A nanobody against acylphosphatase: review of interface edits

Target, acylphosphatase: MDKKKRVHLIINGMVQGVCFRMETQRTAKSEGVFGWVRNLSNGDVEALLEGDEDAVNAVIQWCHQGPSFSRVDEVIIEDQEYQGEFQDFKITY

Starting binder, a nanobody: EVQLVESGGGVVQPGGSLRLSCAASGFTLEGNDLYWYRQAAGIERELIASISTGGRTGYVDSVKGRFTISRDNSENTMYLQMNSLRAEDTGLYYCATLLFRGRVSIFVWGQGTLVTVSS

A model of the two together, with the target as the first chain:
């Protein structure tokens, strides 16, 4: 049985207007990770990821790379207690 | 200071094999997800293989069945066994890891080892 993980991310860089949220959603769904992603008014991307630890880490690894034309400068994380809160991965606002 | 150092690259004929090594210093590989990337001339680095802390592996289609990623936590080293090498496998190979330090996620790269597949 895989270890569960829940993390809150702030992704800083040139990360808006480059399909970052859409590609994060696609990656999360392919890994079986739930939660959400949204743009922040300061130009950052914010995400909450919940699922198996291996799968969550795969999404975090992808977030360091980002889609074409993005530049990811920093990924700030906060571990949270796993809740089993989500059943899908959505772009929110 | 954390560091990854690749070795084992070289020149090999098509159909041949190589084993790349990635040694870590300043941290332990145990407990961290590990990756191999490659970069052909003039294109972006591409993820080709991954291994999780739990032993789950992943490969891109172009290397699946030919390459095998593994780790030896006791030697603090990761490996890439490359069999049935092809000309298109030529490139610079990097190991990488995802580290968590306090409130940041850090992606650490090695400096690369060159693999040339030619007659």
């Amino acid at each position: 049985m895989d270890k569960k993980k829940r993390v809150h991310l702030i992704i800083n860089g040139m990360v808006q207007g480059v399909c970052f949220r859409m590609e994060t959603q696609r990656t999360a769904k392919s890994e079986g990770v739930f939660g959400w992603v949204r743009n922040l008014s300061n130009g950052d991307v914010e995400a909450l990821l919940e699922g198996d630890e291996d799968a969550v880490n795969a999404v975090i690894q992808w977030c360091h790379q980002g889609p074409s034309f993005s530049r990811v400068d920093e990924v700030i994380i906060e571990d949270q207690e796993y809740q089993g809160e989500f059943q899908d991965f959505k772009i929110t606002y | 200071e954390v560091q990854l150092v690749e070795s084992g690259g070289g020149v090999v004929q098509p159909g041949g094999s190589l084993r790349l090594s990635c040694a870590a210093s300043g941290f332990t590989l145990e407990g961290n997800d590990l990756y191999w990337y490659r970069q052909a001339a003039g294109i972006e680095r591409e993820l080709i293989a991954s291994i999780s802390t739990g032993g789950r592996t992943g490969y891109v289609d172009s290397v699946k069945g030919r390459f095998t990623i593994s780790r030896d936590n006791s030697e603090n080293t990761m490996y890439l066994q490359m069999n049935s090498l092809r000309a298109e496998d030529t490139g610079l190979y990097y190991c990488a890891t995802l580290l968590f330090r306090g409130r940041v996620s850090i992606f650490v790269w090695g400096q690369g080892t060159l693999v040339t597949v030619s007659s």

The site spanned a target helix, which carried Asp54, Asn57, Ile60, Gln61, His64 and Gln65, and a neighbouring strand, which carried Val75 and Ile77. The binder's CDR3 lay against both, while CDR1, CDR2 and the framework met the helix. Residues are numbered sequentially along each chain, without an antibody scheme. Every structure and outcome here came from computational prediction, and none was measured in an experiment.

The starting design served as the first parent, the best design so far. Its variant with Ser52Asp and Ile106Leu was predicted to bind far worse. Binder Ser52 had hydrogen-bonded to target Asp54, while Ile106 only grazed target His64. The variant had no reliable pose, but repulsion between neighbouring carboxylates was a plausible cause.

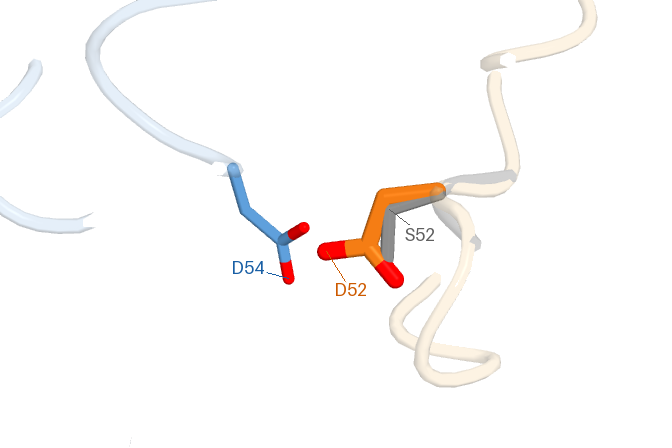
Ser52Asp overlaid on the parent's pose, with the old side chain gray, the new one orange and target Asp54 blue. Throughout, dashed lines are the polar contacts of just the one model drawn; the description keeps to bonds found in a majority of the models.

Asp33Gln with Ile106Tyr also gave much worse predicted binding. Binder Asp33 had sat close to the like charge of target Asp54, yet removing its charge while enlarging residue 106 left the binder's placement uncertain. The old contacts did not explain the loss.

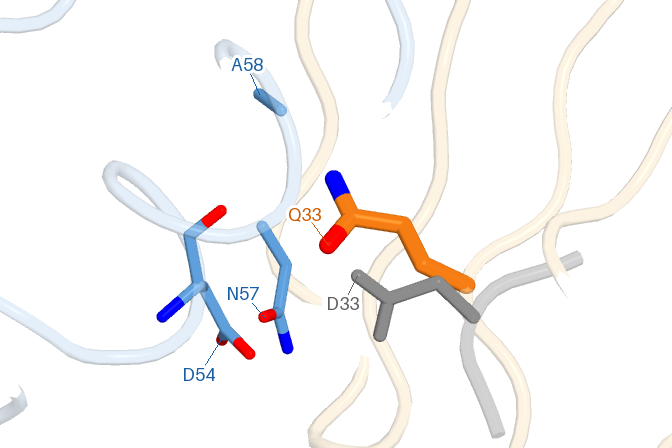
Asp33Gln beside target Asp54, Asn57 and Ala58.

The variant carrying Ser52Asn and Phe100Asn was predicted to bind far worse. Binder Phe100 had rested against target Asn57, Ile60 and Ile77, bridging helix and strand. A small polar amide would probably cover those isoleucines poorly, although the edit beside target Asp54 may have contributed.

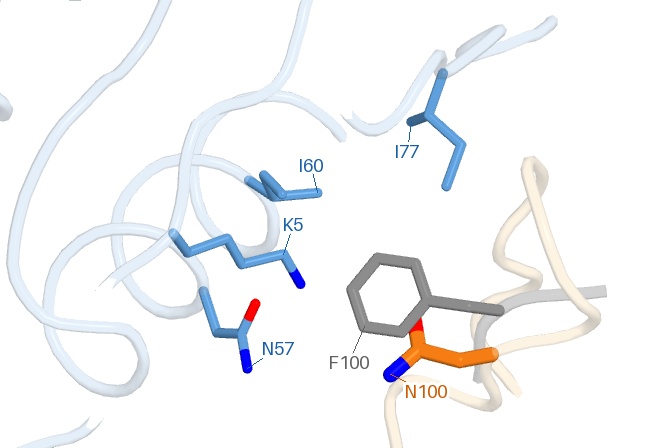
Phe100Asn on the parent's pose, with target Lys5, Asn57, Ile60 and Ile77.

Pairing Thr53Arg with Ser105Met made predicted binding much worse. Binder Thr53 had no steady contact, but Ser105 had hydrogen-bonded to target His64 and paired its backbone with target Val75. Methionine lacks the hydroxyl and may have been too long for so close an approach.

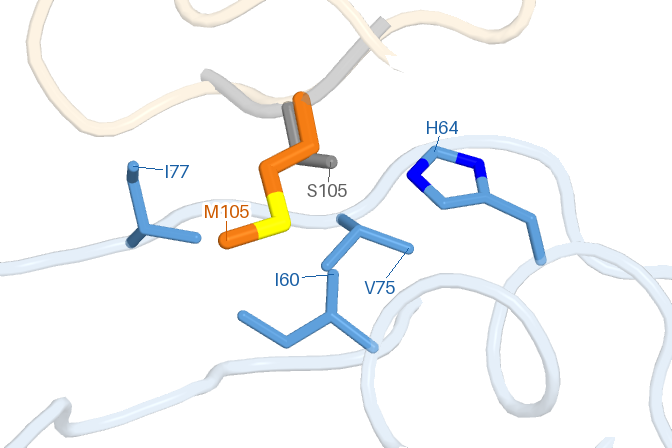
Ser105Met on the parent's pose, with target Ile60, His64, Val75 and Ile77.

With Tyr35Thr and Arg103Trp, the binder was expected to bind far worse. Its Tyr35 had leaned on target Gln61, which the shorter threonine might not reach. Binder Arg103 had held target Ile77 through a backbone hydrogen bond, which tryptophan could in principle keep, but no dependable pose emerged to show whether it did.

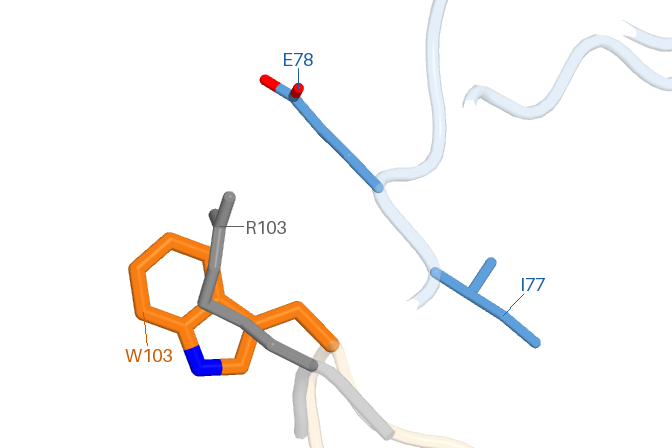
Arg103Trp beside target Ile77 and Glu78.

Ser52Asn and Leu98His together were predicted to bind much worse. Binder Leu98 had nestled against target Asn57 and Ile60, where a flat, more polar imidazole may have fitted badly. That effect could not be separated from replacing the serine that bonded to target Asp54.

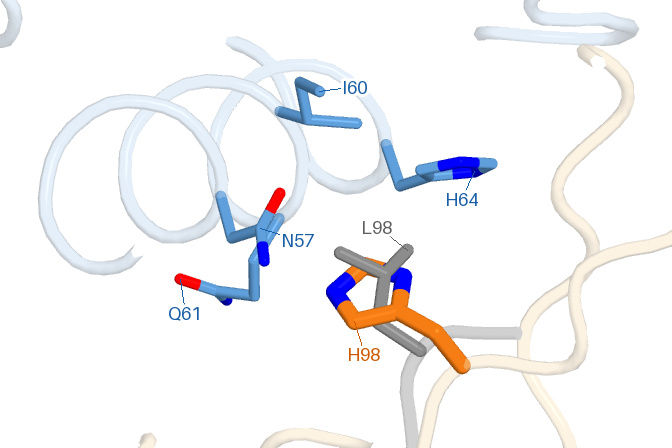
Leu98His on the parent's pose, with target Asn57, Ile60, Gln61 and His64.

Predicted binding was also far worse for Leu98Gln with Ile106Tyr. Glutamine put an amide where leucine had offered hydrocarbon to target Ile60, probably weakening that packing. The tyrosine, which had already appeared in a losing variant, remained another suspect.

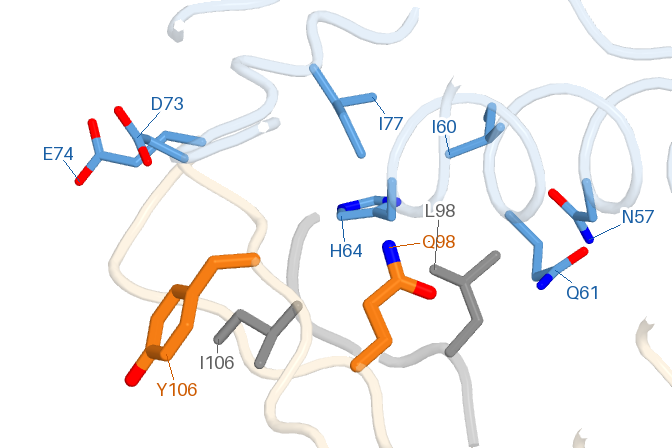
Leu98Gln and Ile106Tyr among target residues including Asn57, Ile60, His64 and Glu74.

The variant with Thr53Arg and Gly54Ser was predicted to bind far better and became the parent. Neither CDR2 position had made steady contact before. Now binder Arg53 formed a salt bridge with target Glu53, despite lying near the positive target Lys3, and binder Ser54 hydrogen-bonded to target Asp54. Framework Tyr37 also gained packing against target Gln65. A cation and a hydroxyl donor appeared to suit this acidic end of the helix, though neither was tested alone. The result also made Ser105Met the likelier cause of the earlier loss involving Thr53Arg.

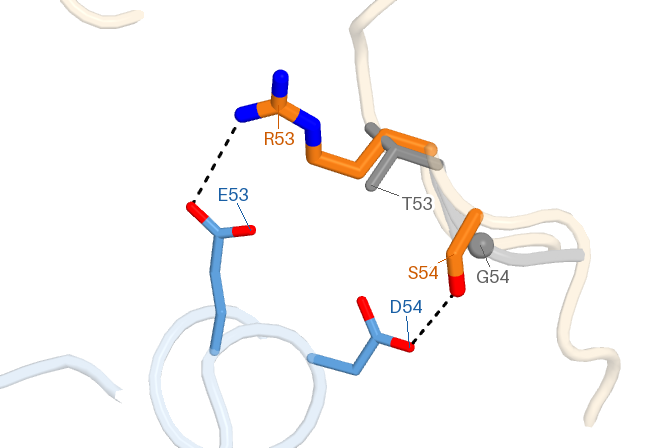
Thr53Arg and Gly54Ser with target Glu53 and Asp54.

Ser52Thr with Arg103Lys left predicted binding about the same, and the parent stayed. Threonine kept the hydrogen bond and packing with target Asp54, and lysine kept the backbone bond to target Ile77, as might be expected of conservative edits. Elsewhere, binder Val104 settled against target Glu74, while binder Asp33 lost a hydrogen bond to target Asn57 and Tyr37 lost its packing with target Gln65.

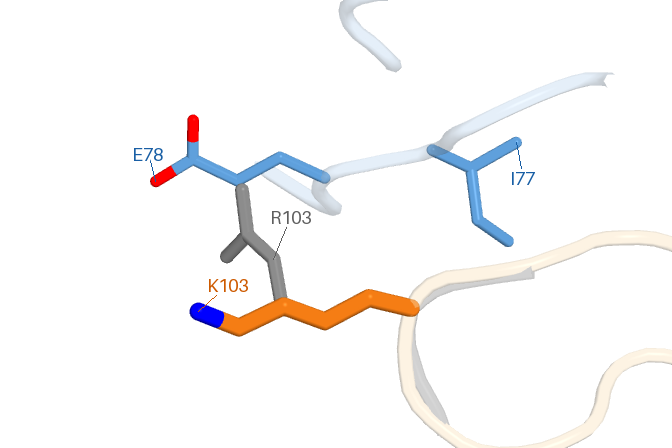
Arg103Lys beside target Ile77 and Glu78.

Thr57Ile and Val104Arg gave better predicted binding, and both were carried forward into a new parent. Binder Val104 had only brushed the target strand, whereas Arg104 lay against target Glu74 and formed a salt bridge with it. Binder position 57 made no steady contact before or after. The contacts therefore pointed to the arginine's reach and charge, but no variant isolated it.

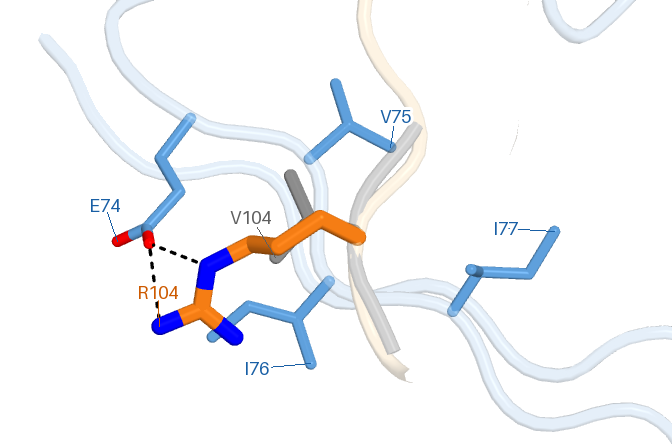
Val104Arg alongside target Glu74, Val75, Ile76 and Ile77.

Against this parent, Ser105Asp with Phe107Gln was predicted to bind far worse. The serine had bonded to target His64 and Val75, and the phenylalanine had covered target Gln61 and His64. The binder could no longer be placed with confidence, perhaps because a charge entered a snug position just as the adjacent aromatic surface was removed.

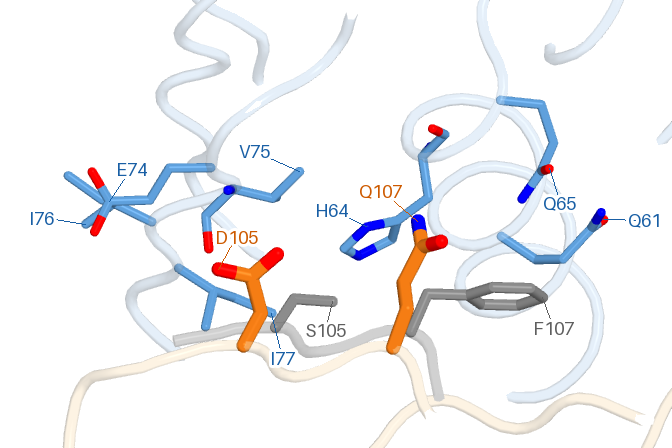
Ser105Asp and Phe107Gln on the parent's pose, near target Gln61, His64 and Val75.

Combining Phe100Leu and Ser105Arg likewise made modelled binding much worse. Leucine remained hydrophobic but offered less surface to target Ile60 and Ile77. Arginine, much longer than serine, may have pushed CDR3 away from its backbone pairing with target Val75.

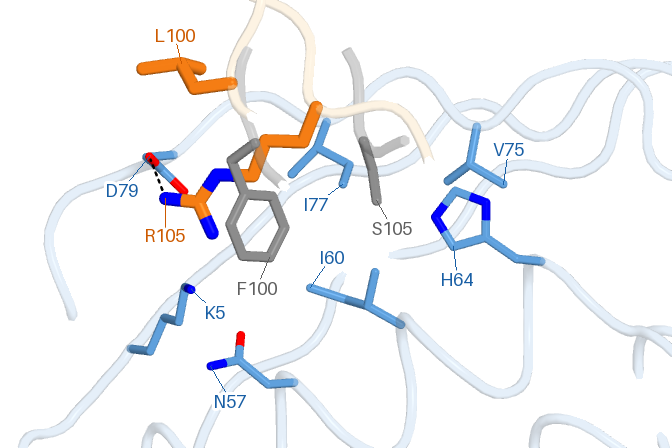
Ser105Arg and Phe100Leu among target residues including Ile60, His64, Val75 and Ile77.

Arg104Ile with Ser105Ala was expected to bind far worse. These edits removed the charge that paired with target Glu74 and the hydroxyl that bonded to target His64. Since alanine is small, crowding at binder position 105 could not explain this loss, and the missing polar contacts seemed the likelier cause.

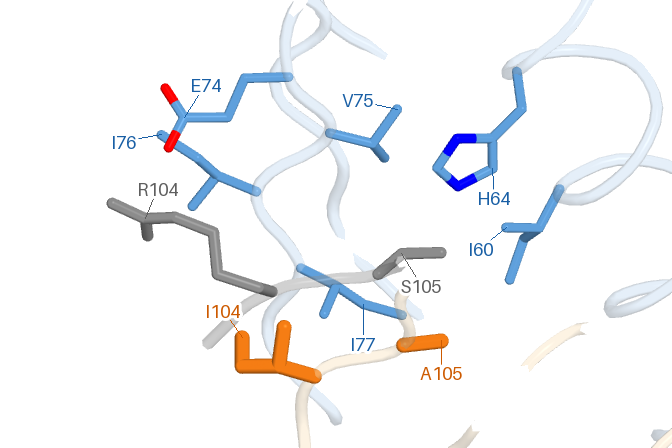
Ser105Ala and Arg104Ile on the parent's pose, near target His64, Glu74 and Val75.

After Phe100Glu and Phe107His, predicted binding was much worse. Both phenylalanines had lain against the target helix, and Phe100 also reached the strand. A carboxylate is costly to bury beside isoleucines, and histidine may have been a poor substitute against target Gln61 and His64.

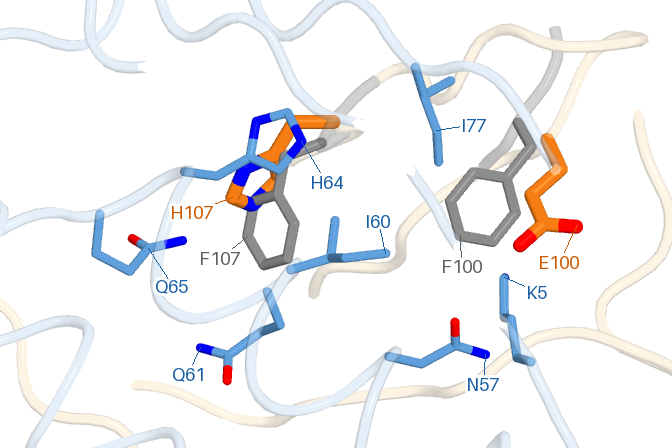
Phe107His and Phe100Glu on the parent's pose, near target Ile60, Gln61, His64 and Ile77.

The Leu98Asn and Ile106Val variant was predicted to bind far worse. Valine only trimmed a side chain at the margin of target His64, so the loss of leucine against target Asn57 and Ile60 seemed more important. That reading agreed with the histidine and glutamine variants at binder position 98.

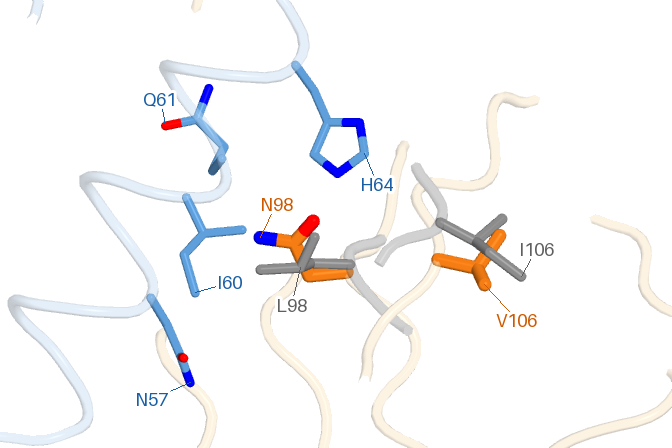
Leu98Asn and Ile106Val on the parent's pose, with target Asn57, Ile60, Gln61 and His64.

Asp33Phe together with Leu98Arg gave much worse computed binding. Phenylalanine removed the like charge near target Asp54, but also the aspartate's hydrogen bond to target Asn57. Arginine brought length and charge to the position facing target Ile60, and either edit could have disrupted the fit.

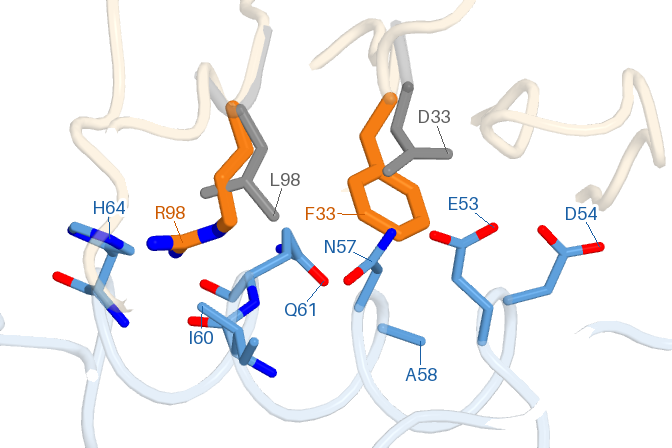
Leu98Arg and Asp33Phe on the parent's pose, near target Asp54, Asn57 and Ile60.

Ser52Asn with Phe107Ser was predicted to bind far worse. Here a pose persisted: binder Asn52 kept the contacts with target Asp54, and Ser107 still touched target His64 but traded packing against target Gln61 for a hydrogen bond. Binder Arg56 gained a salt bridge to target Asp54. However, the hydrogen bonds from binder Tyr37 to target Gln61 and from binder Ser54 to target Asp54 disappeared, as did the packing of Ser105 against target Val75. The new polar contacts apparently did not make up for these losses and the missing ring.

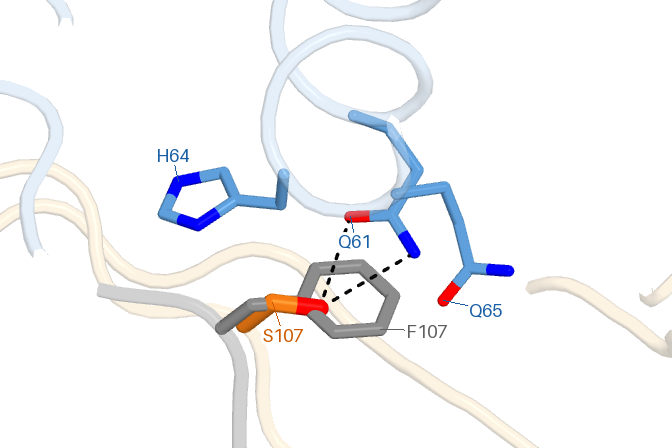
Phe107Ser beside target Gln61, His64 and Gln65.

The best design overall carried Thr53Arg, Gly54Ser, Thr57Ile and Val104Arg. It had a confidently modelled interface and was predicted to bind far better than the start.

Its sequence: EVQLVESGGGVVQPGGSLRLSCAASGFTLEGNDLYWYRQAAGIERELIASISRSGRIGYVDSVKGRFTISRDNSENTMYLQMNSLRAEDTGLYYCATLLFRGRRSIFVWGQGTLVTVSS

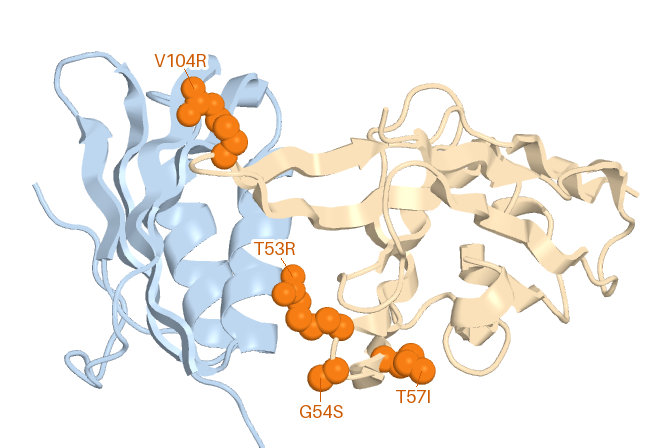
The whole final complex, with the target pale blue, the binder pale orange and the side chains that differ from the start as orange spheres.

The predictions favored a hydrophobic centre on the binder: Leu98 and Phe100 against target Asn57 and Ile60, and Phe107 against target Gln61 and His64, flanked by the binder's aromatic Tyr35, Tyr37 and Trp109. They also favored backbone pairing from binder positions 103 and 105 to target Ile77 and Val75, with arginine or lysine at 103 and a small hydroxyl, serine, at 105.

Around that centre, they favored partners for the target's acids: arginine at binder 53 for Glu53, hydroxyls at binder 52 and 54 for Asp54, and arginine at binder 104 for Glu74. They argued against polar or charged replacements at binder 98, giving up phenylalanine at 100 or 107, replacing Ser105 or Asp33, and putting aspartate or asparagine at 52. Because every variant carried paired edits, these preferences were inferences from recurring patterns and contacts.